A loop tyrosine sits at the center of this site on the target, serine hydroxymethyltransferase from Prochlorococcus. In the starting design, a 76-residue minibinder, it is touched both by the second helix and by a strand that pairs with a strand of the target. All structures and binding outcomes described here are computed, not measured.

Target sequence: MSCYIEKNRSPRKKNIVEFIEFIDRTEVEIIRMIEKAGYKTAENTKLCLLGENYVGFFNRVKKEIIICTNNAKNREGYTHLRKKNKDVFERTALHIKKALRHEAVHVAQECNNGKLLKIDRKLSMNPSKINAFNGSIRISREEEKERQAYILEDKPRLVKNELLKYCL

Starting binder sequence: MKLEKIEEYVEELRKKISEFSPDNELEALDVSPFGFENEESIALGELIFLIRYFKIFFGDDDSELVKESEKFVKSV

A model of the two together, with the target as the first chain:
């Protein structure tokens, strides 16, 4: 499945969607689901320049998910010269996978008419995410929607299930 | 640096962005951050976000508020 910043026939661009190299089959399926639901995916747009610590964006109006691959790589020190460092690659990939899943939760919420998802009430956000959560809600102003995204970003199969339930 | 001063700049910048472009997309955005350590760094992160938003989408040549905000951030 192709994910482009701007798709009209980009045969001359060789690294349009770099984040694909950091994800596995489950995330590829998530991308296909969100695209089937009418959402676009993009990578390293101008929005990624708004801060070095932002890995993902969701634009509700433009129906777009943005993955800031360069910010994830810079955070972990990932370079082509250090591609043999398994730990750096895996930490970089985890940032990207989490960001994709996180923004996909927002797609499912929008497919549910902008309402919260019905998830198991026993699920709670990992306390280690509280500062990221608080940073996110300062921008989005949607506390409970962000809480669900942080709960589900570590549960890729549940993210797929919510997309199937509401968007497909 | 004092959280209260950060919040003042955040409020003023959000007001200015709304005045400059009432149909801006800022309120339609959700973000996926990492790396914040405390309440003050979270608030500073939003301030930096808003300064950069203004400069990227509206330019920075003539805004005294944006220049004052940048100077404040550098002093922290």
């Amino acid at each position: 499945m192709s994910c482009y910043i701007e798709k009209n026939r980009s045969p001359r661009k060789k690294n349009i969607v770099e984040f694909i190299e950091f994800i596995d089959r489950t995330e590829v399926e998530i991308i296909r689901m969100i695209e089937k639901a009418g959402y676009k995916t993009a990578e390293n747009t101008k929005l990624c320049l708004l801060g070095e610590n932002y890995v993902g964006f969701f634009n509700r109006v433009k129906k777009e998910i943005i993955i800031c691959t360069n910010n994830a790589k810079n955070r972990e020190g990932y370079t082509h010269l250090r591609k043999k460092n398994k730990d750096v690659f895996e930490r970089t990939a985890l940032h990207i996978k989490k960001a994709l899943r996180h923004e996909a939760v927002h797609v499912a919420q929008e497919c549910n008419n902008g309402k919260l998802l019905k998830i198991d009430r026993k699920l709670s956000m990992n306390p280690s995410k509280i500062n990221a959560f608080n940073g996110s809600i300062r921008i989005s102003r949607e506390e409970e929607k962000e809480r669900q995204a942080y709960i589900l970003e570590d549960k890729p199969r549940l993210v797929k299930n919510e997309l199937l339930k509401y968007c497909l | 640096m004092k959280l209260e001063k950060i919040e003042e700049y955040v409020e003023e910048l959000r007001k200015k962005i709304s005045e400059f472009s009432p149909d801006n997309e800022l309120e339609a955005l959700d973000v996926s951050p990492f790396g914040f350590e405390n309440e003050e760094s979270i608030a500073l992160g939003e301030l930096i976000f808003l300064i950069r938003y203004f400069k990227i989408f509206f330019g920075d040549d003539d805004s005294e508020l944006v220049k004052e905000s940048e100077k404040f951030v550098k002093s922290v």

## Round 1: positions 31, 48 and 49

Together, Val31Tyr, Ile48Phe and Phe49Trp are predicted to weaken binding greatly. Beforehand, the binder's Val31 and Phe49 share a hydrophobic patch on the target's Tyr54, Phe57 and Ile139, while its Ile48 only grazes target Leu50. The variant cannot be placed reliably, so crowding by the larger rings is only an inference. The starting sequence remains the working design.

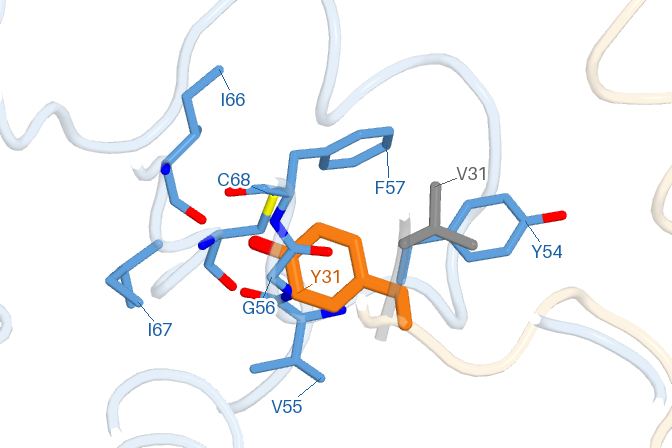
Val31Tyr is laid onto the earlier pose, with the old side chain gray, the new one orange and target residues including Tyr54 and Phe57 blue. Here and below, any dashes link polar atoms that lie close in one sampled model; a bond that most other predictions lack is treated as absent in the text.

## Round 2: positions 25, 34 and 36

Put simply, Glu25Ala, Phe34Val and Phe36Pro make the modelled binder stick less tightly, and they are dropped. Binder position 25 loses its salt bridge to target Lys62 and its hydrogen bond to target Asn59. In the loop after the binder's strand, Val34 covers less surface, and Pro36 only brushes target Asn131, giving up the ring's contacts with target Asn53 and Gly135. Any of these losses could contribute.

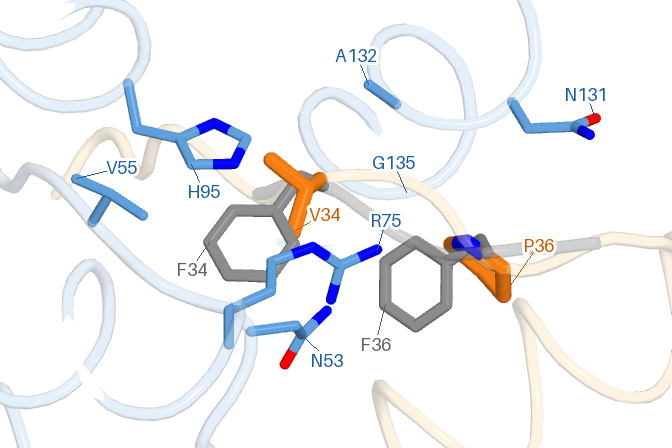
Phe34Val and Phe36Pro appear beside target Asn53, Arg75, Asn131 and Gly135.

## Round 3: position 36

Calculations indicate that Phe36Leu alone disfavors complex formation. Leucine keeps the backbone hydrogen bond to target Asn131 but no longer lies against the target's Asn53, Asn131 and Gly135. The broad aromatic ring probably spans these separate segments better, and it is retained.

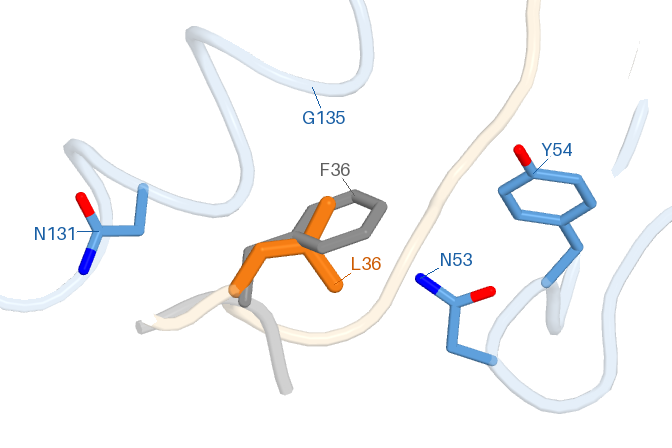
Phe36Leu is shown with target Asn53, Tyr54, Asn131 and Gly135.

## Round 4: position 34

Under Phe34Val, predicted binding is improved. Valine gives up contact with target His95, but still touches the target's Asn53, Val55 and Arg75 and keeps its backbone bonds to Asn53. Nearby, binder Ser32 gains contact with target Ala99 and a backbone hydrogen bond to target Glu103, although binder Val31 loses its bond to target Ser136. The smaller, branched side chain may let the strand seat better. Phe34Val enters the working design.

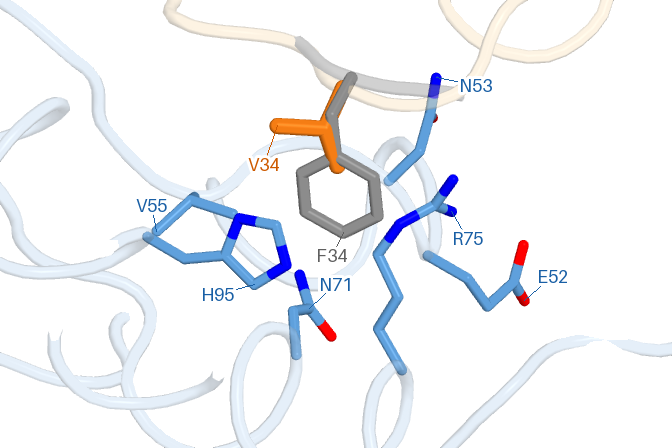
Phe34Val is shown among target Asn53, Val55, Arg75 and His95.

## Round 5: positions 25, 33 and 34

Following Glu25Ala, Pro33Ala and Val34Ile, computed binding is essentially unaltered. The salt bridge to target Lys62 disappears, while binder Ile34 reaches target His95. Binder Ala33, which has the backbone NH that proline lacks, forms a backbone hydrogen bond to target Tyr150. Gains and losses may cancel, and the set is not carried forward.

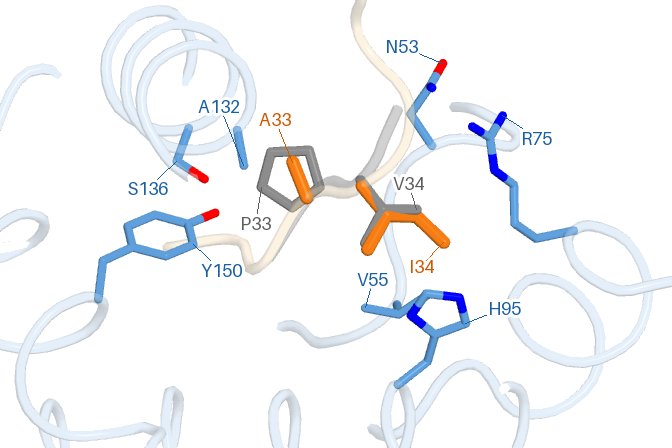
Val34Ile and Pro33Ala appear with target Val55, His95, Ala132 and Tyr150.

## Round 6: positions 7, 34 and 59

If Glu7Asp, Val34Phe and Gly59Asn are made, binding is expected to be poorer. The binder's Asp7 keeps the salt bridge to target Arg138, and its position 59 makes no lasting contact in either form. The restored phenylalanine regains target His95 but loses part of the hydrogen bonding to target Asn53. Round 4 makes this reversal the likeliest cause, and the working design stands.

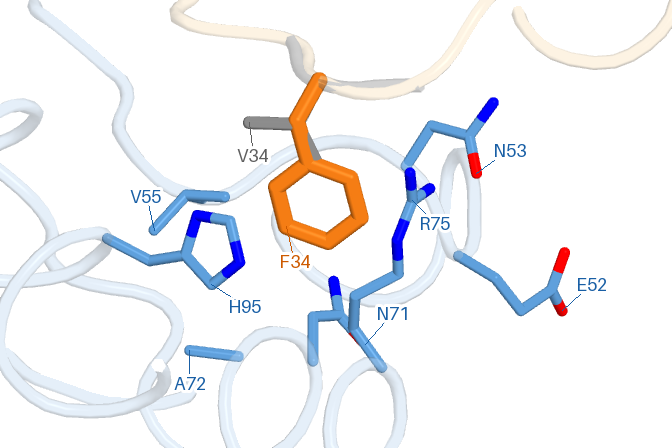
Val34Phe is drawn with target Asn53, Val55, Arg75 and His95.

## Round 7: positions 32, 33 and 56

Ser32Gln, Pro33Tyr and Ile56Asp sharply weaken predicted binding and are discarded. The larger strand residues add contacts, including a hydrogen bond from binder Gln32 to target Glu153, but binder Phe36 no longer rests against target Asn53 and Asn131. On the binder's second helix, Asp56 abandons the isoleucine's contacts with target Lys46 and Leu49. Either bulk in the strand or charge beside a nonpolar surface could be responsible.

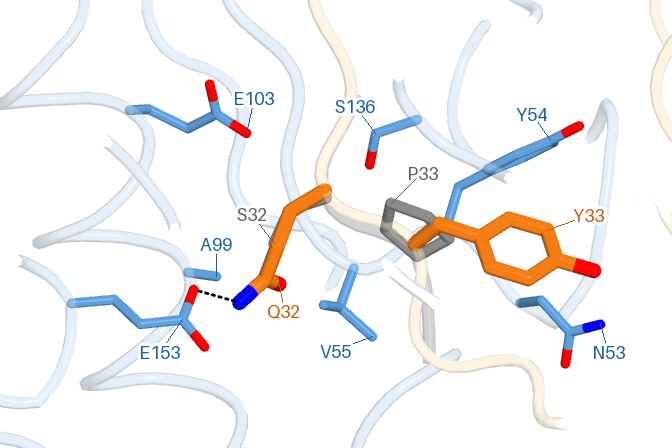
Ser32Gln and Pro33Tyr are shown with target Tyr54, Glu103, Ser136 and Glu153.

## Round 8: positions 27, 52 and 56

With Glu27Asn, Arg52Lys and Ile56Met, the modelled binder sticks about as tightly as before. Its position 27 holds target Arg60 through the backbone, a bond asparagine preserves. Binder Lys52 loses the salt bridge to target Glu52, and binder Met56 shifts from target Leu49 to Leu50. These positions appear tolerant, but the changes are not kept.

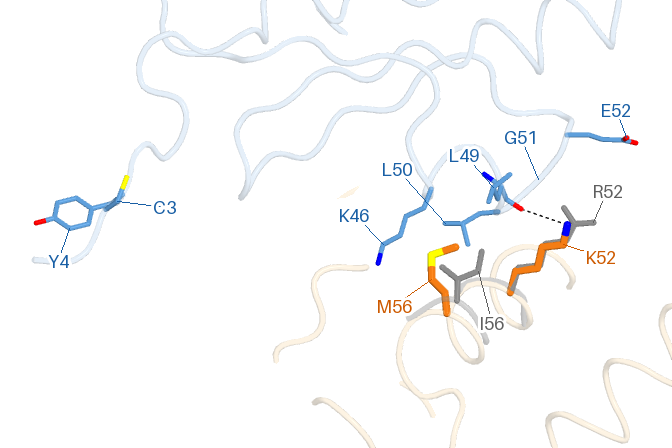
Arg52Lys and Ile56Met appear beside target Lys46, Leu49, Leu50 and Glu52.

## Round 9: position 33

Calculations indicate that Pro33Gln disfavors complex formation, so proline stays. Glutamine adds hydrogen bonds to the target's Gly135, Ser136 and Tyr150, while binder Phe36 loses contact with that glycine. The new bonds may not repay the cost of confining a long polar side chain and stripping away its water.

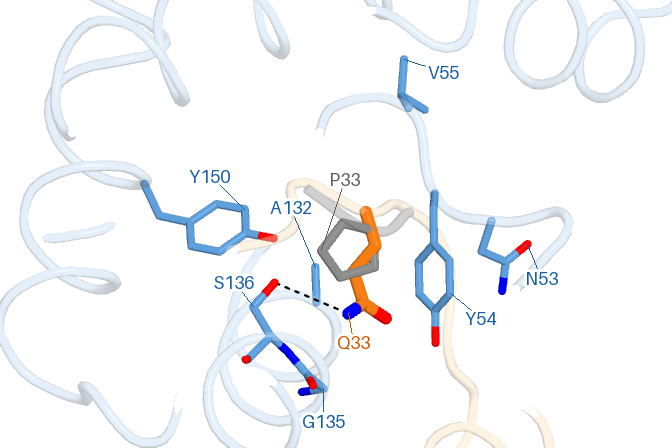
Pro33Gln is shown with target Tyr54, Gly135, Ser136 and Tyr150.

## Round 10: positions 14, 37 and 74

Under Arg14Glu, Glu37Leu and Lys74Arg, predicted binding is impaired, and none is kept. On the binder's first helix, Glu14 turns a like-charge encounter with target Arg141 into a salt bridge, but loses the hydrogen bond to the backbone of target Arg138. The binder's Leu37 keeps its backbone bond to target Asn131, and its Arg74 stays off the interface. Binder Ser32 also lets go of target Ala99 and Glu103. Better charge pairing does not rescue this combination.

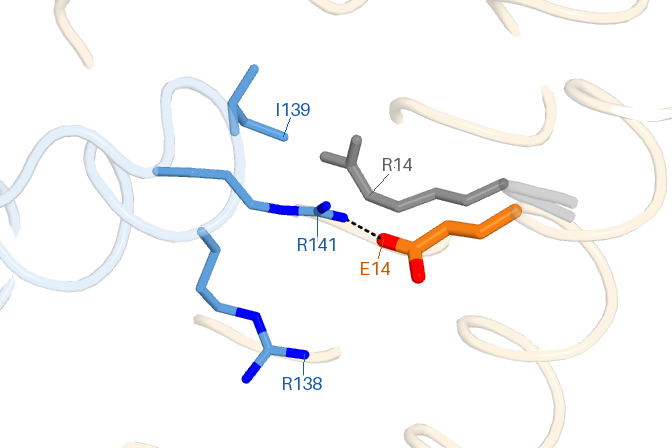
Arg14Glu is drawn beside target Arg138, Ile139 and Arg141.

## Round 11: position 42

Following Ile42Val, computed binding is about the same. The shorter side chain, on the binder's second helix, loses target Asn131 but still meets the target's Asn134, Gly135 and Arg138. The missing methyl group seems to matter little, and the working design keeps isoleucine.

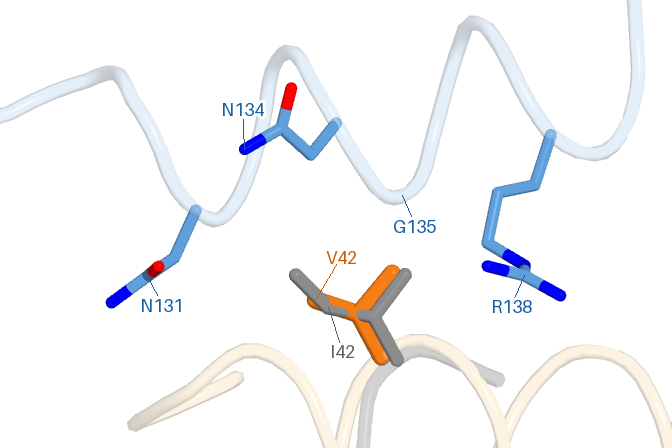
Ile42Val appears with target Asn131, Asn134, Gly135 and Arg138.

## Round 12: position 52

If Arg52Phe is made, binding is expected to be comparable. Phenylalanine stays against target Leu50 but forfeits the salt bridge to target Glu52 and the hydrogen bond to the backbone of target Leu49. As in round 8, the salt bridge looks dispensable. The change is not adopted.

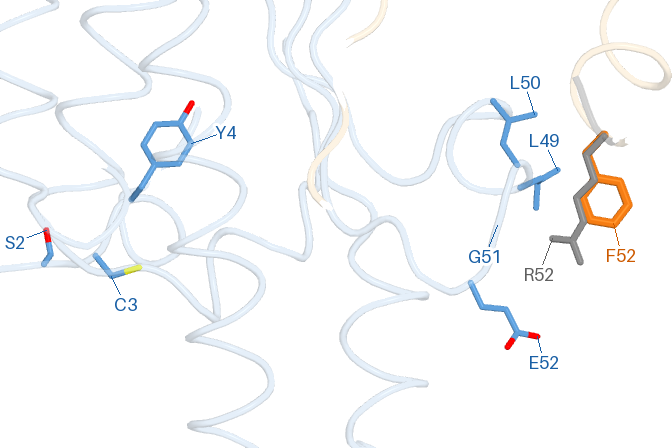
Arg52Phe is shown with target Leu49, Leu50 and Glu52.

## Round 13: positions 49, 52 and 74

Phe49Val, Arg52Glu and Lys74Ile are predicted to weaken binding severely and are set aside. Binder Val49 still touches the target's Leu50, Tyr54 and Ile139 but falls short of its Phe57. The new glutamate loses the arginine's polar bonds and brings negative charge toward the target's own Glu52, while binder Ile74 makes no lasting contact. An underfilled hydrophobic patch and charge repulsion are both plausible causes.

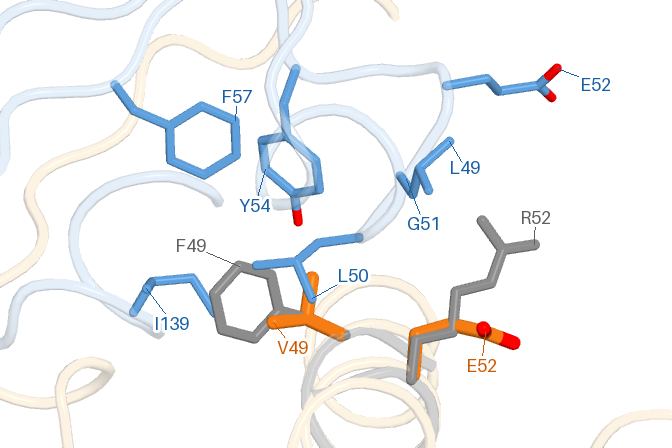
Phe49Val and Arg52Glu appear with target Leu50, Glu52, Tyr54, Phe57 and Ile139.

## Round 14: position 28

Put simply, Ala28Glu leaves the modelled binder sticking much as before. This loop position keeps its backbone pairing with target Arg60 and adds a salt bridge to it, but binder Glu25 loses its bridge to target Lys62. The exchange may be roughly even, and alanine stays.

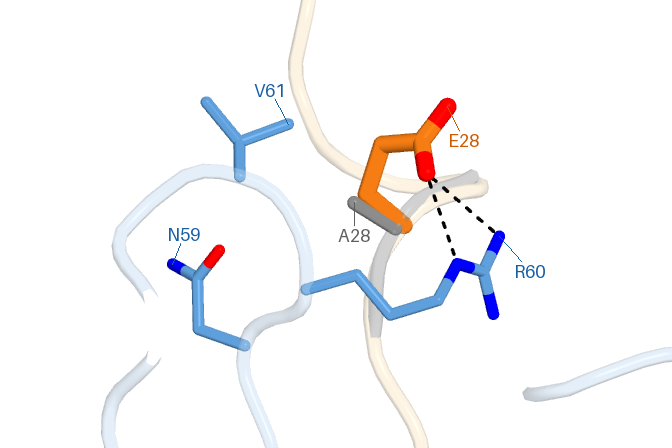
Ala28Glu is drawn with target Asn59, Arg60 and Val61.

## Round 15: positions 30, 32 and 33

Calculations indicate that Asp30Ser, Ser32Thr and Pro33Ala together favor complex formation. Binder Ser30 touches less of the target, but keeps its backbone pairing with target Phe58 and removes a negative charge near target Glu146. Binder Thr32 adds contact with target Val55 and a side-chain hydrogen bond to target Glu103, and the backbone of binder Ala33 again bonds to target Tyr150. Relieved repulsion and a snugger strand may both help, though no single change can be credited. All three enter the working design.

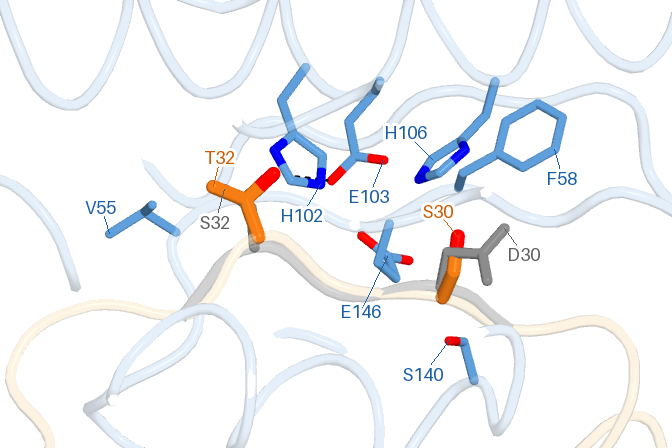
Ser32Thr and Asp30Ser are shown with target Val55, Phe58, Glu103 and Glu146.

## Round 16: positions 28, 31 and 36

Under Ala28Glu, Val31Pro and Phe36Leu, predicted binding is impaired, and the set is dropped. Binder Glu28 again bridges to target Arg60. Binder Pro31 keeps its backbone bond to target Ser136 but no longer nestles against it, and binder Leu36 loses target Asn53, Tyr54 and Gly135. Round 3 points to the leucine, although proline may also strain the strand.

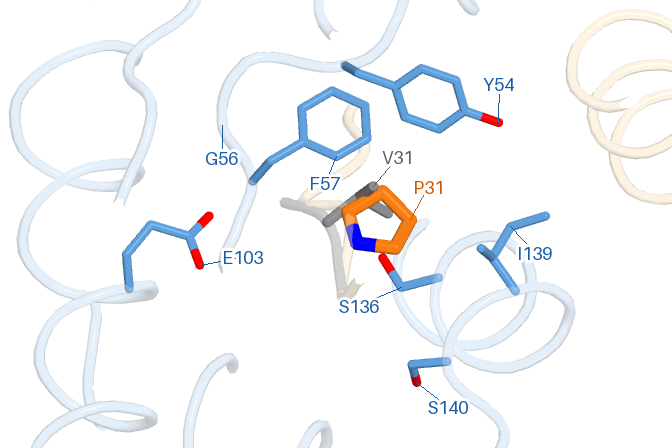
Val31Pro appears among target Tyr54, Phe57, Ser136 and Ile139.

## The final design and what the target favors

The best design is that of round 15, carrying Asp30Ser, Ser32Thr, Pro33Ala and Phe34Val. It is predicted to bind far better than the start, with a confidently modelled interface.

Final binder sequence: MKLEKIEEYVEELRKKISEFSPDNELEALSVTAVGFENEESIALGELIFLIRYFKIFFGDDDSELVKESEKFVKSV

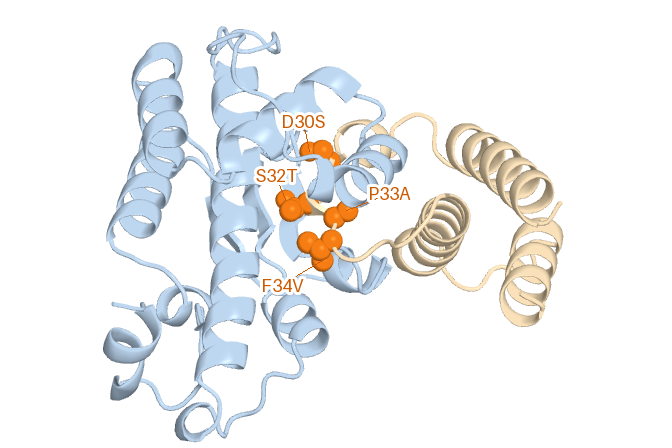
The final complex is shown with the target pale blue, the binder pale orange and the side chains that differ from the start as orange spheres.

The predictions favor a binder whose residues 28 to 34 pair their backbone with the target's Asn53 to Arg60 stretch and carry compact side chains. The preferred combination has uncharged serine at 30, valine at 31, threonine at 32, alanine at 33 and valine at 34. Around this strand, the best design keeps Phe36 across the target's Asn53, Tyr54 and Gly135, and Phe49 in the target's patch of Leu50, Tyr54, Phe57 and Ile139. Only the first of these rings is tested on its own.

Binder positions 28, 42 and 52 accept some substitution, and extra polar bonds do not by themselves improve predicted binding. Single changes argue against glutamine at 33, phenylalanine at 34 and leucine at 36. Combined changes argue, less directly, against bulky residues at 31 to 33, proline at 31, resizing the side chain at 49, and acidic residues at 14, 52 or 56.